The starting design was an antibody Fv, made of heavy-chain (HC) and light-chain (LC) variable domains, and it had no well-defined position on its target, a DUF1450 domain-containing protein from Bacillota. All structures and binding effects described here were computed, and experiments might show something different.

Target sequence: MAEIKFCEQNFSEGAEEVIEKLKEDGISFEVESCLSQCGECSMGPFALVDDDLVQGEDADDLYEKIKELI

Starting design: VH: EVQLVESGGGLVQPGGSLRLSCAASGFTFSKYSMNWVRQAPGKGLEWVGEIRDKAHDYTTHYAESVKGRFTISRDDSKNSLYLQMNSLKTEDTAVYYCARFVYYYLGSSYSSALVGPWGQGTTVTVSS VL: DIVMTQTPLSLSVTPGQPASISCKSSQSLVKYSLFKMFNWVLQKPGQSPQRLIYENVPDKSGVPDRFSGSGSGTDFTLKISRVEAEDVGVYYCMQTLELPTFGQGTKLEIK

Modelled complex:
């Protein structure tokens, strides 16, 4: 089962919209206050999927990429 | 269709034991945290306990009222959740529901979300 | 344990009139400003409980538009804009920020 992690500091960059979609889908995830990828926080929405960085151009793009990996 | 079906309820004397089952279908059972909730006759809902999913090591937690007497287990290969109830008391008389939750890690705390559905319930009566 | 206190415990409403149910928690149910670990659960007569509203969002399972949830922190409200006969039942608030706990329930009846 793929493990999905978000950074709280990335919510304003579009990650919160992805989280809302995952909640609607009933898909579990984790949220941390700070990830080792914090330098990526201002470059659009991102997540770690099984510890691999996944970035989207926007929330819809990130969501689609996550759905493909899980 | 996501379905949860409880079974195994019945009449038992105080001090006795009973094992409840919850059969799941229509979803990937191993991805979800499963919970037991009970309702005594004419009373409100009371959370009984949880068992987390495989990714969270099947960790269990119990309400204080049942800790040490009840044991939750699951068998992901059979899509089944179990509640072993020992040292039963008349206060344990209730309808027992299983319910599907999702487990989240939110920083320093572990939280969950009710996703549903609930099962139809199975009745346990503890009476001498 | 987080204590959930519902008011009123019983509500009798004329069909077509609004209804409002309040739930207060002993501590904030908000995490990271985004997560409201709070739900409304409905149990209709003779039926199993069902999720009605989660994080102030109506469940997609066909919850009518007349149901709405609001609130944050420690104060949450369920509103029914126009009560219908099918709305009878017991409404429970529930938190899942930690080990789940329920409010006492609010019984809704038709006058």
């Amino acid at each position: 089962m793929a493990e999905i992690k978000f950074c709280e500091q990335n919510f304003s960059e579009g990650a919160e919209e992805v989280i809302e979609k995952l909640k609607e889908d009933g898909i579990s995830f984790e949220v941390e206050s700070c990830l080792s990828q914090c330098g990526e926080c201002s470059m659009g929405p991102f997540a770690l999927v099984d510890d691999d960085l996944v970035q989207g151009e926007d929330a819809d793009d990130l969501y689609e990429k996550i759905k493909e990996l899980i | 269709e996501v379905q949860l079906v409880e079974s195994g309820g019945g009449l038992v004397q105080p001090g006795g034991s009973l094992r409840l089952s919850c059969a799941a279908s229509g979803f990937t059972f191993s991805k979800y945290s499963m919970n037991w909730v009970r309702q005594a006759p004419g009373k409100g809902l009371e959370w009984v306990g949880e068992i987390r999913d495989k990714a969270h090591d099947y960790t269990t937690h119990y309400a204080e009222s049942v800790k040490g007497r009840f044991t939750i287990s699951r068998d992901d290969s059979k899509n089944s959740l179990y509640l072993q109830m020992n040292s039963l008391k008349t206060e344990d008389t209730a309808v027992y529901y299983c319910a599907r939750f999702v487990y989240y890690y939110l920083g320093s705390s572990y939280s969950s979300a009710l996703v549903g559905p609930w099962g139809q319930g199975t009745t346990v009566t503890v009476s001498s | 344990d987080i204590v959930m206190t519902q008011t009123p415990l019983s509500l009798s409403v004329t069909p077509g009139q609004p209804a409002s149910i309040s739930c207060k928690s002993s501590q904030s149910l908000v995490k990271y400003s985004l997560f409201k670990m709070f739900n409304w659960v409905l149990q209709k007569p003779g039926q199993s409980p069902q999720r009605l509203i989660y994080e102030n969002v109506p469940d997609k399972s066909g919850v009518p538009d007349r149901f709405s949830g609001s609130g944050s922190g420690t104060d949450f409200t369920l509103k029914i804009s126009r009560v219908e006969a099918e709305d009878v039942g017991v409404y429970y608030c529930m938190q899942t920020l930690e080990l789940p706990t329920f409010g006492q329930g609010t019984k809704l009846e038709i006058k």

Residues were numbered sequentially along each chain, without an antibody numbering scheme. Each new design was made from and compared with the working design, meaning the best one so far.

The first design changed Y to F at HC position 104 in CDR-H3, removing the hydroxyl from a ring with no identifiable target partner. Predicted affinity decreased, and the substitution was dropped. The binder's placement remained uncertain, so no contact could explain the loss.

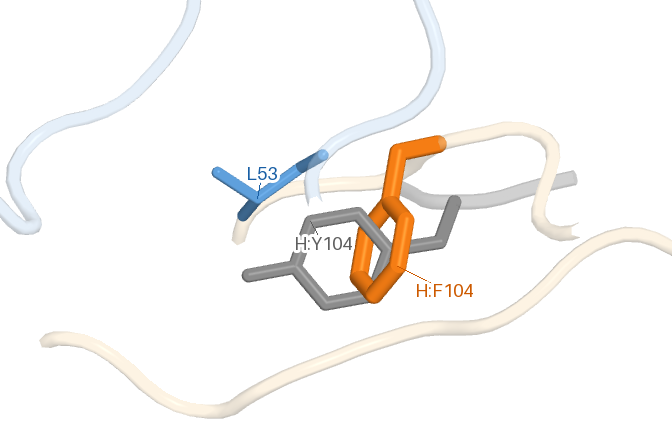
HC Y to F at position 104 is shown with target L53 and the old binder laid onto the new pose, with the old side chain gray, the new one orange and the target blue. Dashes in these pictures mark polar contacts in a single prediction; the discussion ignores those that don't recur across predictions.

Next came L to V at LC position 34 in CDR-L1, where the leucine's contacts were likewise unknown. This was predicted to impair binding, and leucine stayed. Valine is shorter and branches closer to the backbone, but without a reliable complex neither feature could be blamed.

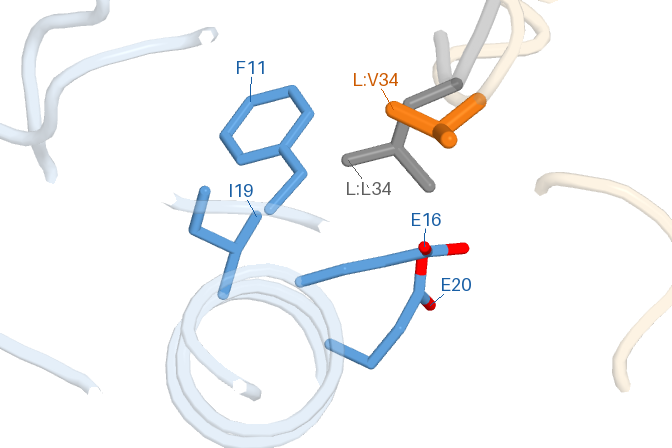
LC L to V at position 34 is shown with target F11, E16, I19 and E20.

The third design combined HC Y to F at position 32 and L to R at position 114 with LC V to L at position 30 and L to V at position 34. None of the original residues had assignable contacts. Predicted affinity decreased, and the set was discarded. The binder was still poorly located, and the individual effects could not be separated.

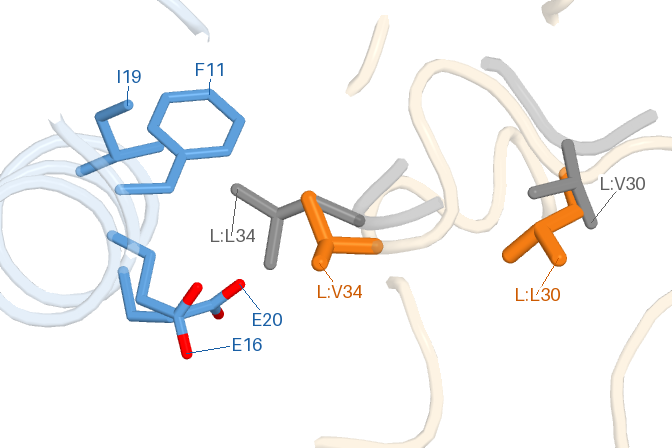
LC L to V at position 34 and V to L at position 30 are shown with target F11, E16, I19 and E20.

Another combination joined HC Y to H at position 32 and Y to D at position 110 with LC F to L at position 38 and V to Q at position 57, all sites without known partners. Predicted affinity was about the same, so the working design stood. No clear binding mode emerged, and the substitutions might have been individually neutral or have offset one another.

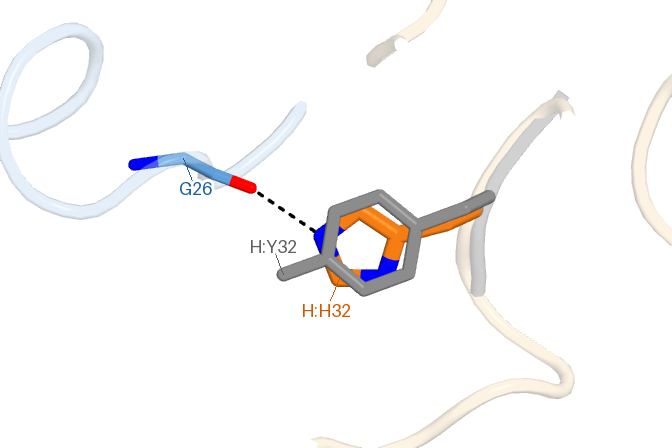
HC Y to H at position 32 is shown with target G26.

In CDR-L1, Y to M at LC position 32 exchanged an aromatic ring, its contacts undetermined, for a flexible thioether. This was predicted to leave binding essentially unchanged. The complex stayed ill-defined, and tyrosine was retained.

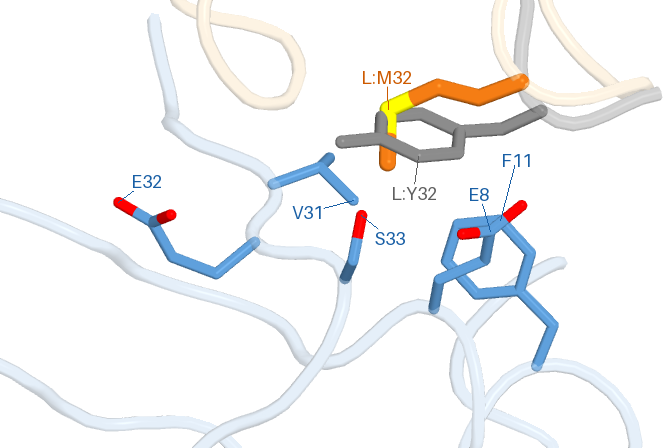
LC Y to M at position 32 is shown with target E8, F11, V31, E32 and S33.

In CDR-L2, E to W at LC position 55 replaced a carboxylate of unknown role with a bulky indole. Predicted affinity decreased, and glutamate was kept. Either the lost charge or the added bulk could have mattered, but the uncertain structure could not distinguish them.

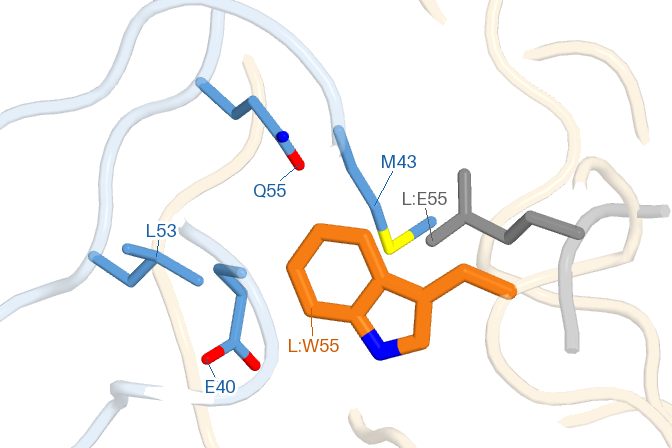
LC E to W at position 55 is shown with target E40, M43, L53 and Q55, with the old binder laid onto the new pose.

The seventh design changed Y to A at HC position 104, cutting the still unplaced tyrosine back to a methyl group. The substitution was predicted to impair binding and was set aside. The ring may have had some value, although there were no dependable contacts to show how.

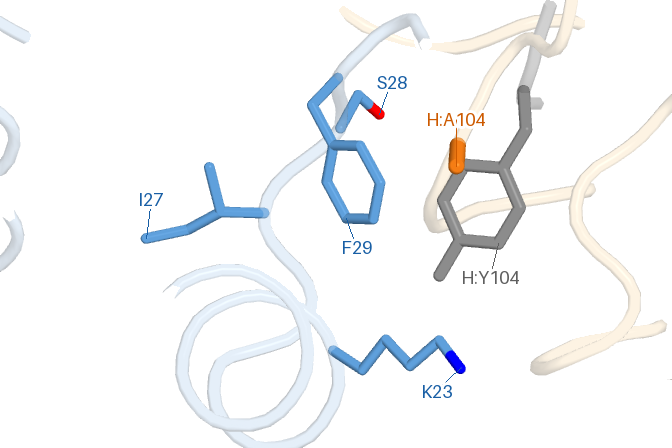
HC Y to A at position 104 is shown with target K23, I27, S28 and F29.

One residue along, Y to F at HC position 105 removed a hydroxyl with no established partner. Predicted affinity hardly moved, and the working design kept its tyrosine. How the binder sat remained unresolved.

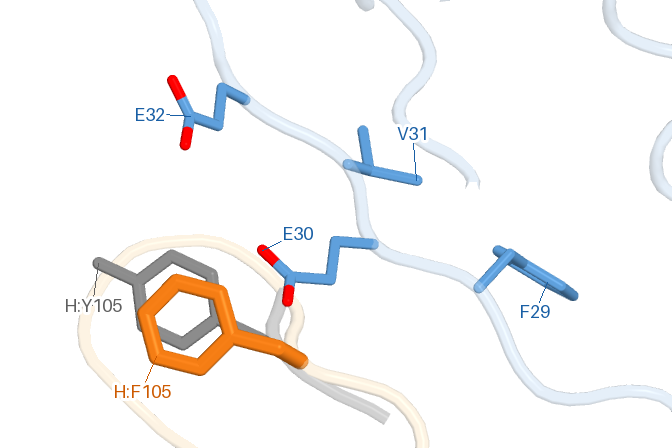
HC Y to F at position 105 is shown with target F29, E30, V31 and E32.

A framework substitution, Y to G at LC position 54, removed an entire side chain whose relation to the target was unknown. Predicted affinity decreased, leaving the starting sequence as the working design. Glycine might have loosened the support for neighbouring CDR-L2, but the model offered no trustworthy interface to examine.

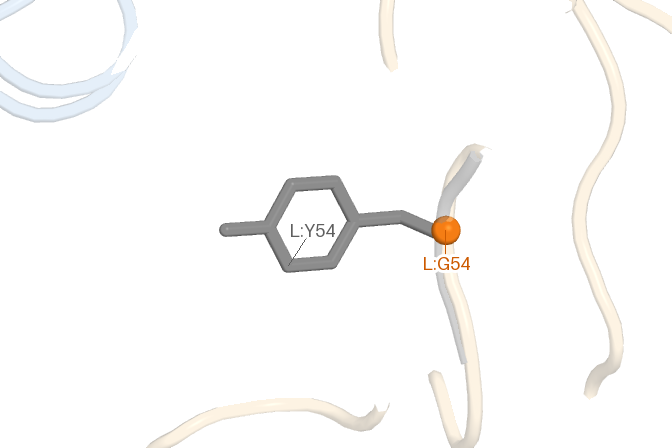
LC Y to G at position 54 is shown with the old binder laid onto the new pose and no target residue close enough to draw.

The tenth design made four HC substitutions at sites without defined contacts: S to A at position 33, Y to K at position 103, Y to F at position 104 and Y to S at position 110. The modelled interface improved, and this became the working design. The binder now had a credible placement. HC K103 formed a backbone hydrogen bond with target S28, and HC F104 lay against target K23 and F29, where a helix met a strand. HC A33 and S110 made no persistent contact. A phenyl ring suits a surface built from an aromatic residue and the hydrocarbon stem of a lysine. Yet the same substitution at HC position 104 had decreased predicted affinity on its own, so the gain could be credited only to the combination.

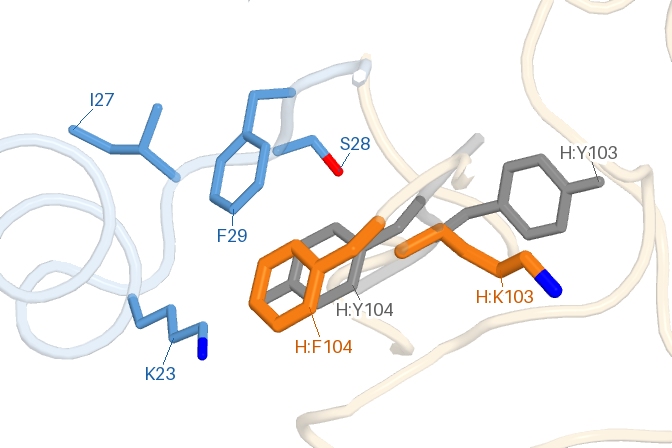
HC Y to F at position 104 and Y to K at position 103 are shown with target K23, I27, S28 and F29.

The next design combined HC F to H at position 104, Y to N at position 105 and L to K at position 114 with LC L to F at position 34. HC F104 had touched target K23 and F29, while HC Y105 had rested on target E30 and formed backbone-to-backbone hydrogen bonds with target F29 and V31. HC L114 had no regular partner, and LC L34 had nestled against target F11, E16 and I19. The modelled interface deteriorated sharply, and none of the substitutions was kept. The binder no longer held a definite position. More polar residues in CDR-H3 and a larger ring in CDR-L1 may have disturbed two contact patches at once, though no single cause was isolated.

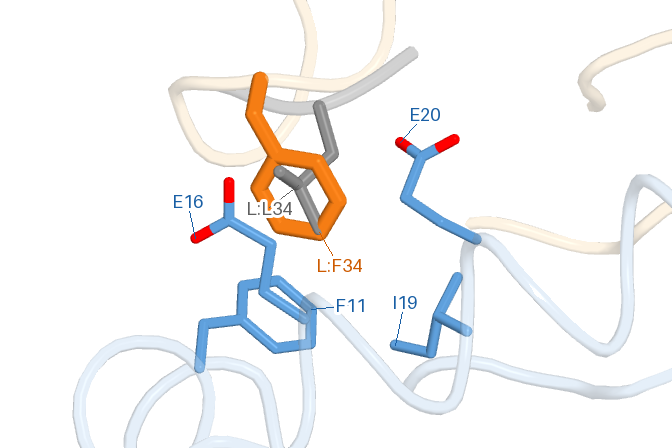
LC L to F at position 34 is shown with target F11, E16, I19 and E20.

F to L at LC position 38 altered a CDR-L1 residue that made no sustained contact with the target. Predicted affinity increased, and the substitution joined the working design. Leucine made no such contact either, so any benefit was presumably indirect, perhaps through packing within the Fv. It had earlier been part of a neutral combination, where the companion substitutions or the different background could have masked it.

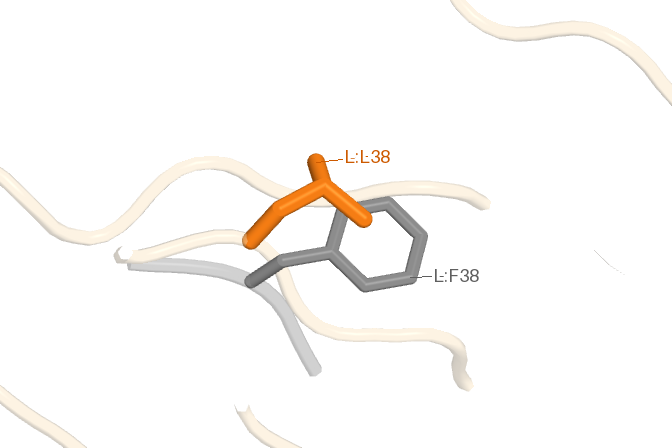
LC F to L at position 38 is shown with no target residue near enough to draw.

L to T at LC position 34 replaced the leucine lying against target F11, E16 and I19 with a small polar residue. The change was predicted to impair binding, so leucine remained. Threonine still touched target F11 and formed a hydrogen bond with E16, but no longer reached I19. The new bond apparently did not repay the lost nonpolar packing on this helical surface.

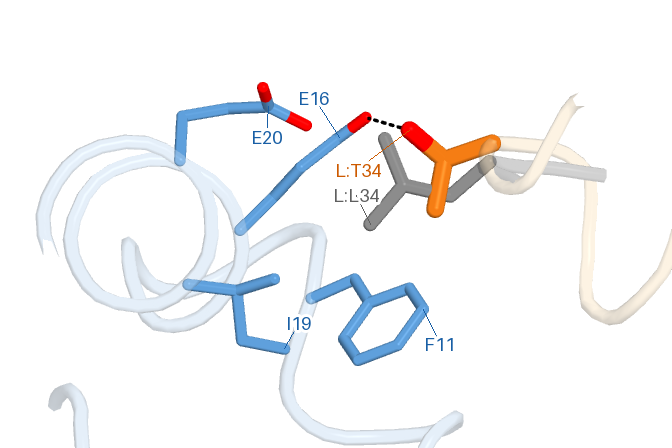
LC L to T at position 34 is shown with target F11, E16, I19 and E20.

M to A at LC position 37 shortened a CDR-L1 side chain that had no consistent target partner. Predicted affinity increased greatly, and alanine was carried forward. It did not engage the target itself, but contacts shifted elsewhere. HC A55 now met target E3, HC H56 hydrogen-bonded to target E30, and HC V102 rested against target I27, while LC F35 lost its contact with target F11. Removing bulk may have let the Fv settle differently and bring more of the HC to bear.

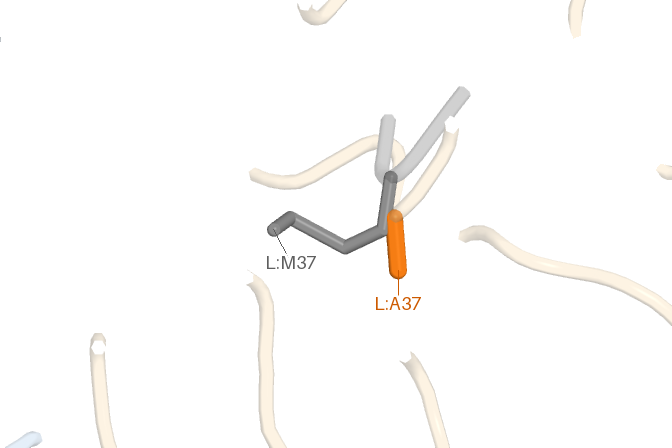
LC M to A at position 37 is shown with no target residue near enough to draw.

L to S at HC position 106 put a small hydroxyl-bearing side chain in place of the leucine that leaned on target V31. The modelled interface deteriorated severely, and the substitution was rejected. The binder could no longer be placed reliably, which suggested that this hydrophobic contact helped hold CDR-H3 along the target strand.

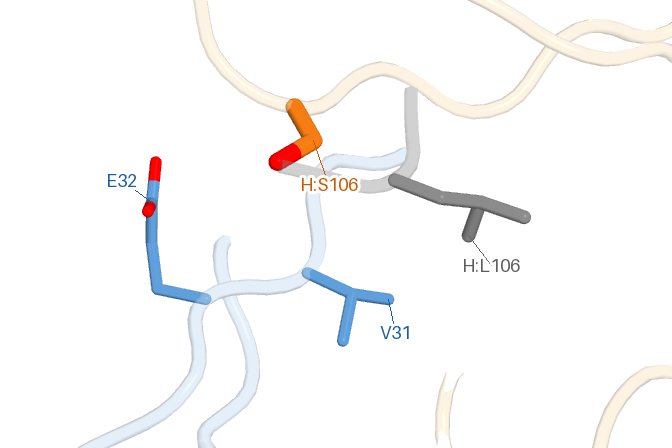
HC L to S at position 106 is shown with target V31 and E32.

The best design overall was the one that introduced LC A37, alongside LC L38 and HC A33, K103, F104 and S110. Its predicted affinity was far above that of the starting design, and its interface was modelled with confidence.

Final design: VH: EVQLVESGGGLVQPGGSLRLSCAASGFTFSKYAMNWVRQAPGKGLEWVGEIRDKAHDYTTHYAESVKGRFTISRDDSKNSLYLQMNSLKTEDTAVYYCARFVKFYLGSSSSSALVGPWGQGTTVTVSS VL: DIVMTQTPLSLSVTPGQPASISCKSSQSLVKYSLFKALNWVLQKPGQSPQRLIYENVPDKSGVPDRFSGSGSGTDFTLKISRVEAEDVGVYYCMQTLELPTFGQGTKLEIK

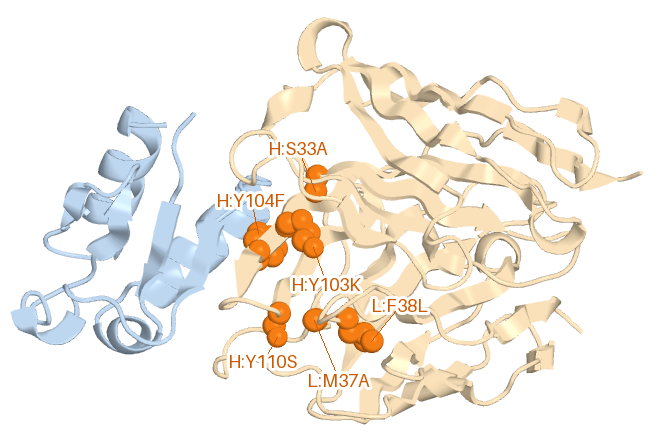
The whole final complex is shown with the target pale blue, the binder pale orange and the side chains that differ from the start as orange spheres.

Taken together, the predictions favored a binder that paired CDR-H3 with the target's exposed strand, using the backbones of HC Y105 and G107 to hydrogen-bond along target F29 and V31. Nonpolar side chains accompanied that pairing: an aromatic ring at HC position 104 against target K23 and F29, and leucine at HC position 106 against target V31. At the margins, HC H56 hydrogen-bonded to target E30, and HC Y32 to the backbone of target G26.

On the LC side, the models preferred leucine at position 34 for the helical patch of target F11, E16 and I19. The favored design also had aromatic LC Y32 against target E8, V31 and S33, and LC F35 spanning helix and strand at target I19, K23, F29 and V31. Acidic LC E55 formed a salt bridge with target K23, despite the like charge of target E20 nearby. Away from direct contact, the predictions favored the smaller alanine and leucine at LC positions 37 and 38. They argued against small polar residues at HC position 106 or LC position 34, and against changing the CDR-H3 aromatics and LC L34 together.